# Designing a minibinder for the bacterial toxin MazF5

Target sequence: MNRGEVRWYSFKPPDKRRPVLILTRNSAISFLNDVTIAPVTSNIRDIPSEIVIGPEDGMPYHCAVNFDHIQTVSKDRLGELIATLSDDKMAEAGVAICFALGVEI

Starting binder sequence: SWREEAERLARIDPIVAEMDRLAKEDLGITDAIMERFLRYSPEGRRAFVEFFARLLEARRRRQ

Modelled complex:
């Protein structure tokens, strides 16, 4: 399990499972019980706080990662690997994360 | 394509012109970022340009 992986995430019933992007740095993932994630949605809103990923990234369709809804979740609720985003895509995500969180460094 | 569209819009839209200027000054603004930027609403474009300009200025001050 690494930062930049898109995996299935199981919400508590009655909610259905959803893809999520893992954001926690690799140096911390093995220590922590929880990881920080951003949810993936098929509803692309073309706003600066999201990135778009698709078949070129290993996703089955075009979708958006929504950094306005960053969460901390148990690793036990993460399922199968869907895709691993490139370093370039993760750099794009970094800009969107900073926009979403108002981080100007 | 998107480069031609960005150049065309930059001639008539000050927000697009400012983004185009920032992209030429900072190699950290990738083609992917510019392509997404062109899909934003006018409000989203303005919010992003203002944010990105502050981000770059903060970086310069730390050097």
């Amino acid at each position: 399990m690494n930062r930049g992986e898109v995996r299935w995430y199981s919400f508590k019933p009655p909610d259905k499972r959803r893809p999520v992007l893992i954001l926690t740095r690799n140096s911390a993932i093995s220590f922590l019980n929880d990881v920080t994630i951003a949810p993936v949605t098929s509803n692309i809103r073309d706003i600066p706080s999201e990135i778009v990923i698709g078949p070129e990234d290993g996703m089955p369709y075009h979708c958006a990662v929504n950094f306005d809804h960053i969460q901390t979740v148990s690793k036990d609720r993460l399922g199968e690997l869907i895709a691993t985003l490139s370093d370039d895509k993760m750099a794009e995500a970094g800009v969107a994360i900073c926009f979403a969180l108002g981080v100007e460094i | 394509s998107w480069r031609e569209e960005a150049e065309r819009l930059a001639r008539i839209d000050p927000i697009v012109a400012e983004m185009d200027r920032l992209a030429k000054e900072d190699l950290g603004i990738t083609d992917a970022i510019m392509e997404r930027f062109l899909r934003y609403s006018p409000e989203g474009r303005r919010a992003f340009v203002e944010f990105f300009a502050r981000l770059l200025e903060a970086r310069r001050r730390r050097q």

All structures and binding outcomes described here are computed predictions, not measurements.

## Around target Asp46 and Pro48

Problem: How does the binder substitution Arg39→Glu affect recognition of the target?

Solution: Predicted recognition suffers badly. In helix 3, Arg39 rests against target Asp46 and forms a salt bridge with it. Glutamate puts a negative charge beside that acid, probably repelling it. The starting design remains the parent, the best design so far, on which each new variant is built.

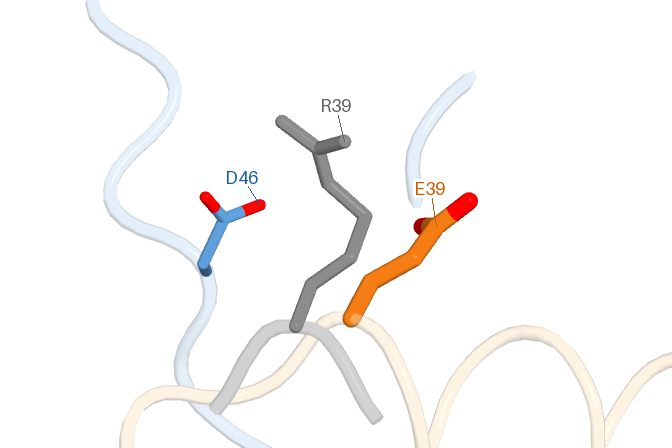
Arg39→Glu beside target Asp46, with the old side chain gray, the new one orange and the target's residues blue. Each close-up shows one of several predicted models, with close polar atoms joined by dashes; the text follows the consensus of the predictions, so the two can differ.

Problem: Is it correct that the Gly44→Asn variant outperforms the parent?

Solution: Correct, it is predicted to bind better. Gly44, in helix 4, only grazes target Pro48, whereas asparagine settles against the ring, plausibly filling an empty space. This variant becomes the parent.

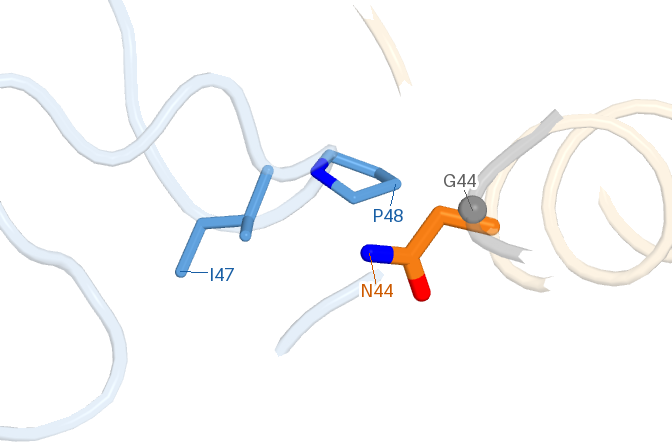
Gly44→Asn near target Ile47 and Pro48.

Problem: Does Tyr40→Asn leave the target bound more firmly?

Solution: No, far less firmly in the model. From a binder loop, Tyr40 lies across target Asp46, Ile47 and Pro48. The asparagine variant cannot be placed reliably, suggesting that a small polar group cannot replace the broad ring.

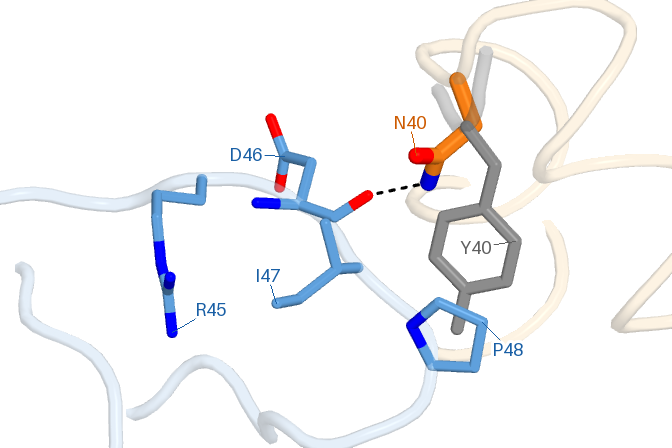
Tyr40→Asn with target Arg45, Asp46, Ile47 and Pro48.

## The binder's loops and the target's tail

Problem: Does binding get worse or better with Arg62→Trp?

Solution: Worse, according to the prediction. Arg62, in helix 4, leans on target Ile105 and hydrogen-bonds to its backbone. Tryptophan hardly reaches that residue, and a new contact between binder Ile29 and target Glu92 apparently fails to compensate.

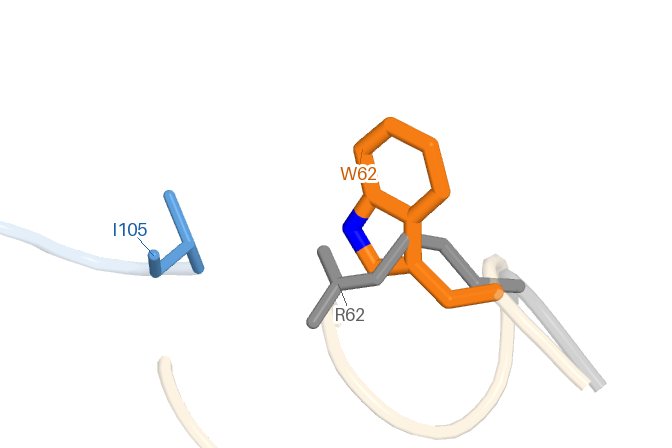
Arg62→Trp beside target Ile105.

Problem: Does Tyr40→Ile weaken binding?

Solution: Yes, predicted binding falls sharply. Where tyrosine covers target Asp46, Ile47 and Pro48, isoleucine yields no trustworthy complex. Since polar and hydrophobic replacements both fail, tyrosine's size and flat shape probably matter.

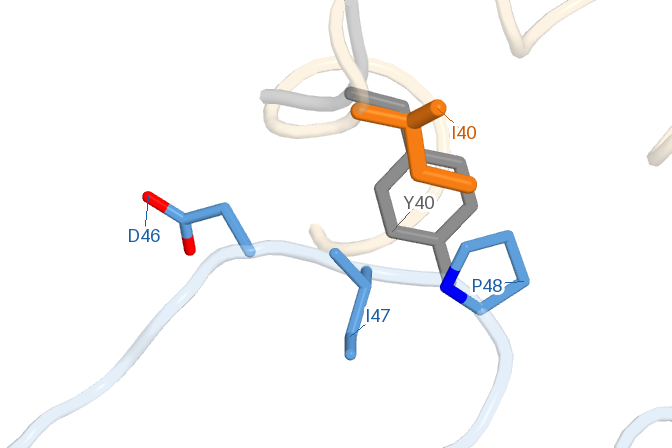
Tyr40→Ile overlaid on the parent's pose, with target Asp46, Ile47 and Pro48.

Problem: What is the verdict on Ile29→Gly: tighter, looser or the same?

Solution: Much looser, as modelled. The binder's loop residue Ile29 touches target Ala91, while glycine makes no lasting contact. Binder Ile33 also leaves target Val95, although binder Arg36 gains packing against target Asp46. Lost bulk or a floppier loop could be responsible.

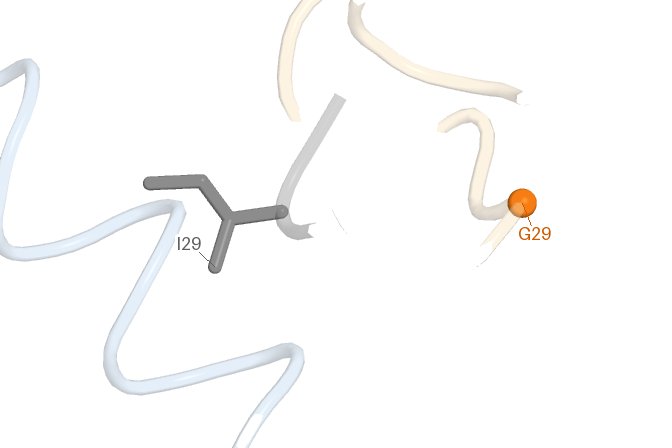
Ile29→Gly, with the parent overlaid on the variant's pose and no target residue close enough to draw.

Problem: What does Arg54→Glu do to recognition?

Solution: Recognition is expected to suffer greatly. Arg54, in helix 4, sits against target Glu104 in a salt bridge. With the charge reversed, the binder's placement becomes uncertain, probably because attraction turns into repulsion.

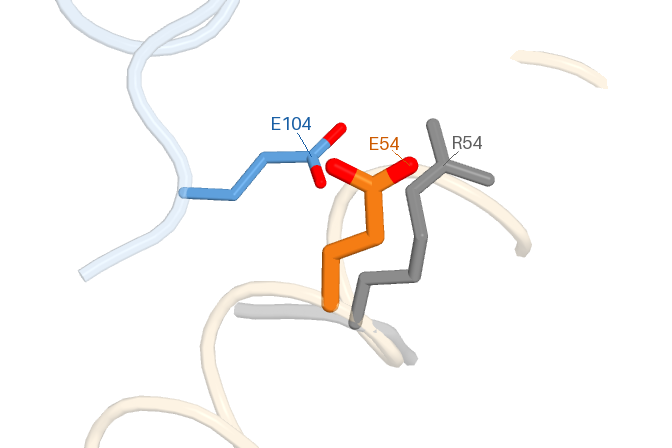
Arg54→Glu overlaid on the parent's pose, beside target Glu104.

## The target's acids and hydrophobic patch

Problem: Is it fair to say that Arg36→Tyr outperforms the parent?

Solution: No, it is predicted to underperform by a wide margin. From helix 3, Arg36 pairs with the charge of target Asp46 and touches target Val52. The tyrosine variant finds no convincing fit, perhaps because a rigid, neutral ring cannot do both jobs.

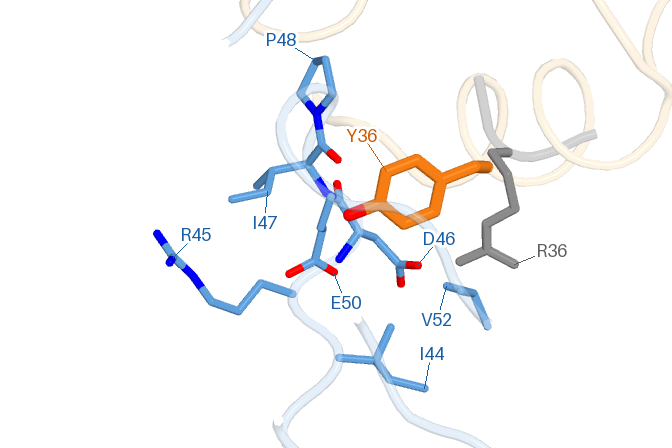
Arg36→Tyr overlaid on the parent's pose, among target residues including Asp46, Glu50 and Val52.

Problem: Is the target held more firmly with Arg39→Tyr?

Solution: No, about as firmly in the prediction, so the parent keeps arginine. Tyrosine gives up the salt bridge to target Asp46 but still rests against that residue. The bridge therefore seems dispensable, which supports repulsion as the trouble with glutamate here.

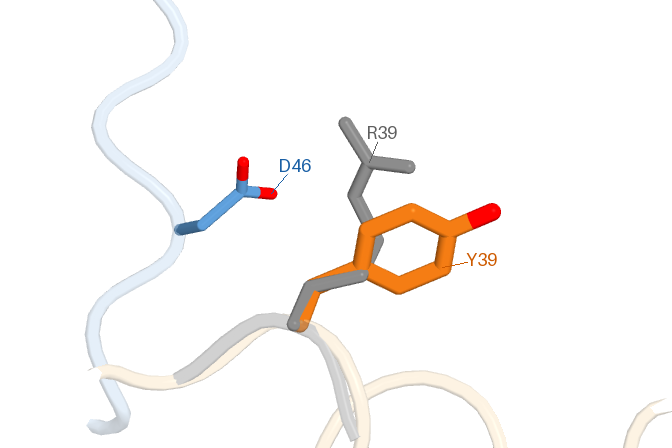
Arg39→Tyr beside target Asp46.

Problem: Is binding better or worse with Phe51→Leu?

Solution: Much worse, the model suggests. Phe51, in helix 4, spans target Cys98, Phe99 and Glu104, but leucine reaches only the first two. Binder Ile33, Phe48 and Arg54 also lose packing against target Val95, Phe99 and Glu104, respectively, so the ring may help seat the surrounding interface.

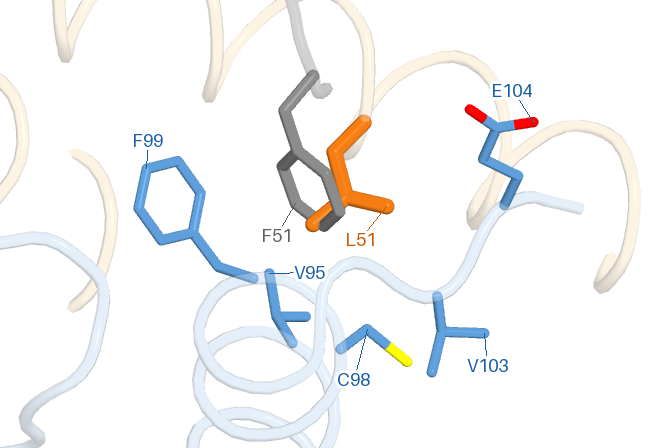
Phe51→Leu with target Val95, Cys98, Phe99, Val103 and Glu104.

Problem: Does Ala32→Ser weaken binding?

Solution: No, predicted binding looks unaffected. Ala32, in helix 3, just brushes target Glu92, and serine adds a hydrogen bond to it. That bond may merely replace one to water. The parent keeps alanine.

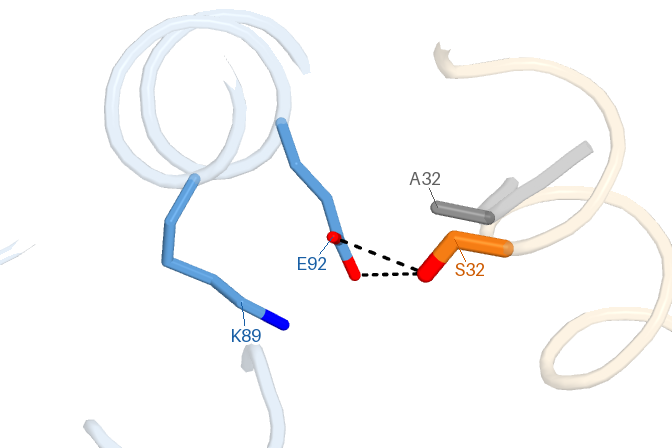
Ala32→Ser near target Lys89 and Glu92.

## Across the binder's helices

Problem: Does Asp20→Leu give tighter, looser or unchanged binding?

Solution: Tighter, by prediction, and this variant becomes the parent. Neither residue at this helix 2 position contacts the target consistently. Elsewhere, binder Ile29 picks up target Asp88 and Glu92, binder Ile33 leaves target Val95, and binder Arg39 loses its salt bridge to target Asp46. These mixed shifts do not clearly explain the gain.

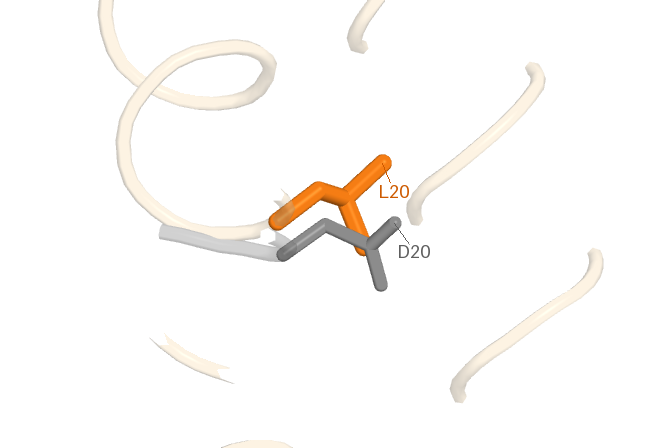
Asp20→Leu, with no target residue close enough to draw.

Problem: How does recognition respond to Ala58→Gly?

Solution: Computed recognition suffers severely. Ala58, in helix 4, sets its methyl group against target Ile105, a contact glycine cannot sustain. Binder Ile29 also parts from target Asp88, Ala91 and Glu92, though binder Arg39 regains its salt bridge. Besides removing packing, glycine may destabilize the helix.

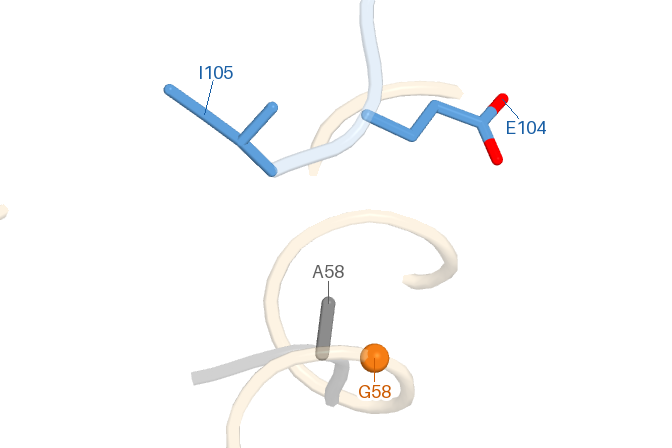
Ala58→Gly near target Glu104 and Ile105.

Problem: Would it be correct to say that Arg36→Lys beats the parent?

Solution: No, its predicted binding falls far short. Lysine abandons target Asp46 and Val52 for a salt bridge to target Glu92 and a hydrogen bond to the backbone of target Glu50. Among other shifts, binder Ile29 loses its contacts. Positive charge alone seems insufficient, pointing to arginine's reach and shape.

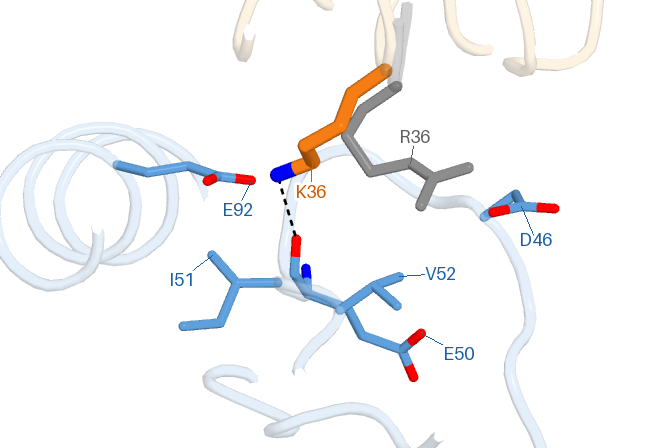
Arg36→Lys with target Asp46, Glu50, Ile51, Val52 and Glu92.

Problem: Does Arg39→Lys give a firmer hold than the parent has?

Solution: No, the modelled hold is less firm. Both side chains lie against target Asp46, so the local contact does not explain the drop. Farther away, binder Ile29 loses its contacts while binder Phe52 meets target Val95.

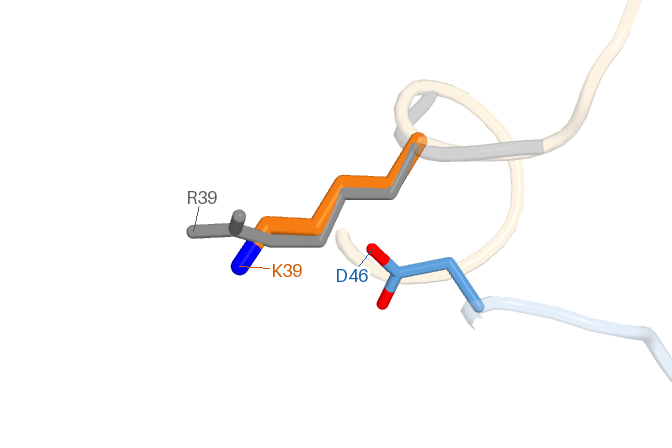
Arg39→Lys beside target Asp46.

## The binding face of helix 4

Problem: Does Phe48→Arg make binding worse or better?

Solution: Far worse, by prediction. Binder Phe48 nestles against target Pro48 and Val95, and the arginine variant has no dependable placement. Burying a charge between those nonpolar side chains is probably too costly.

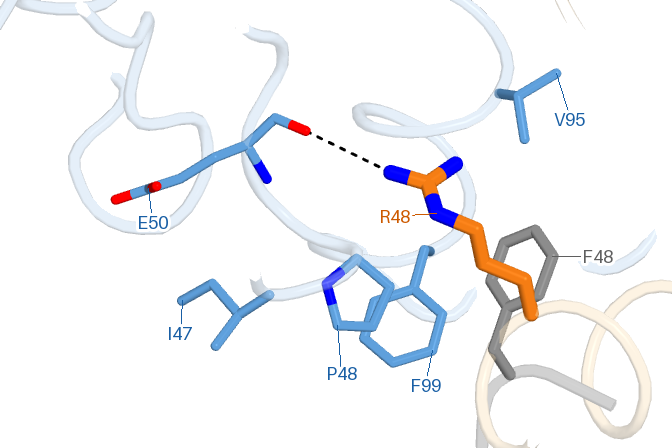
Phe48→Arg with target Ile47, Pro48, Glu50, Val95 and Phe99.

Problem: Does Leu55→Arg weaken binding?

Solution: No, it strengthens predicted binding, and the substitution is kept. Binder Leu55 touches only target Glu104. Arginine retains that contact, reaches target Cys98 and hydrogen-bonds to the backbone of target Ile105, so its length and charge plausibly suit this acidic tail. Binder Ile33 and Phe52 also gain contact with target Val95. Binder Ile29 loses its contacts here too, suggesting they are not essential.

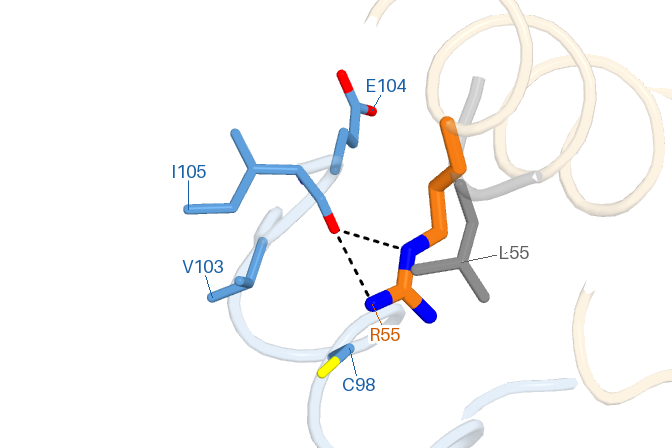
Leu55→Arg with target Cys98, Val103, Glu104 and Ile105.

Problem: And the verdict on Arg54→Asp: tighter, looser or the same?

Solution: Much looser in the model, so arginine stays. Aspartate replaces the salt bridge to target Glu104 with neighboring negative charges, and binder Arg55 slips off target Cys98. As with glutamate here, repulsion is the likely cause.

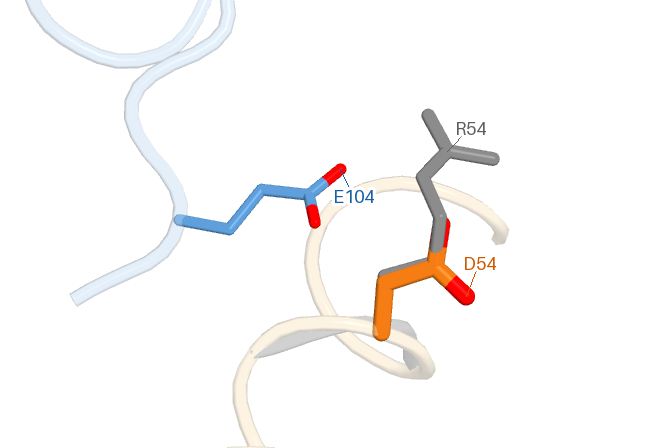
Arg54→Asp beside target Glu104.

## What MazF5 wants at the interface

The best design combines Gly44→Asn, Asp20→Leu and Leu55→Arg. It is predicted to bind far better than the starting design, with a confidently modelled interface.

Final binder sequence: SWREEAERLARIDPIVAEMLRLAKEDLGITDAIMERFLRYSPENRRAFVEFFARRLEARRRRQ

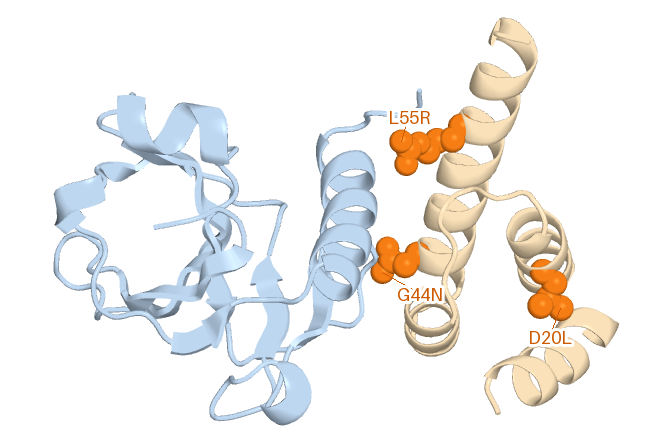
The whole final complex, with the target pale blue, the binder pale orange and side chains that differ from the start as orange spheres.

The predictions favor an aromatic center: binder Tyr40 across target Asp46, Ile47 and Pro48, and binder Phe48 and Phe51 over the patch formed by target Val95, Cys98 and Phe99. Binder Asn44 adds packing against target Pro48.

Around that center, they favor arginines facing acids: binder Arg36 at target Asp46, and binder Arg54 and Arg55 at target Glu104. Binder position 39 accepts arginine or tyrosine, with lysine faring worse than arginine. Leucine is preferred to aspartate at binder position 20, for unclear reasons.

On the binder, the predictions argue against acids at 39 or 54, smaller side chains at 40 or 51, arginine at 48, lysine or tyrosine at 36, glycine at 29 or 58, and tryptophan at 62.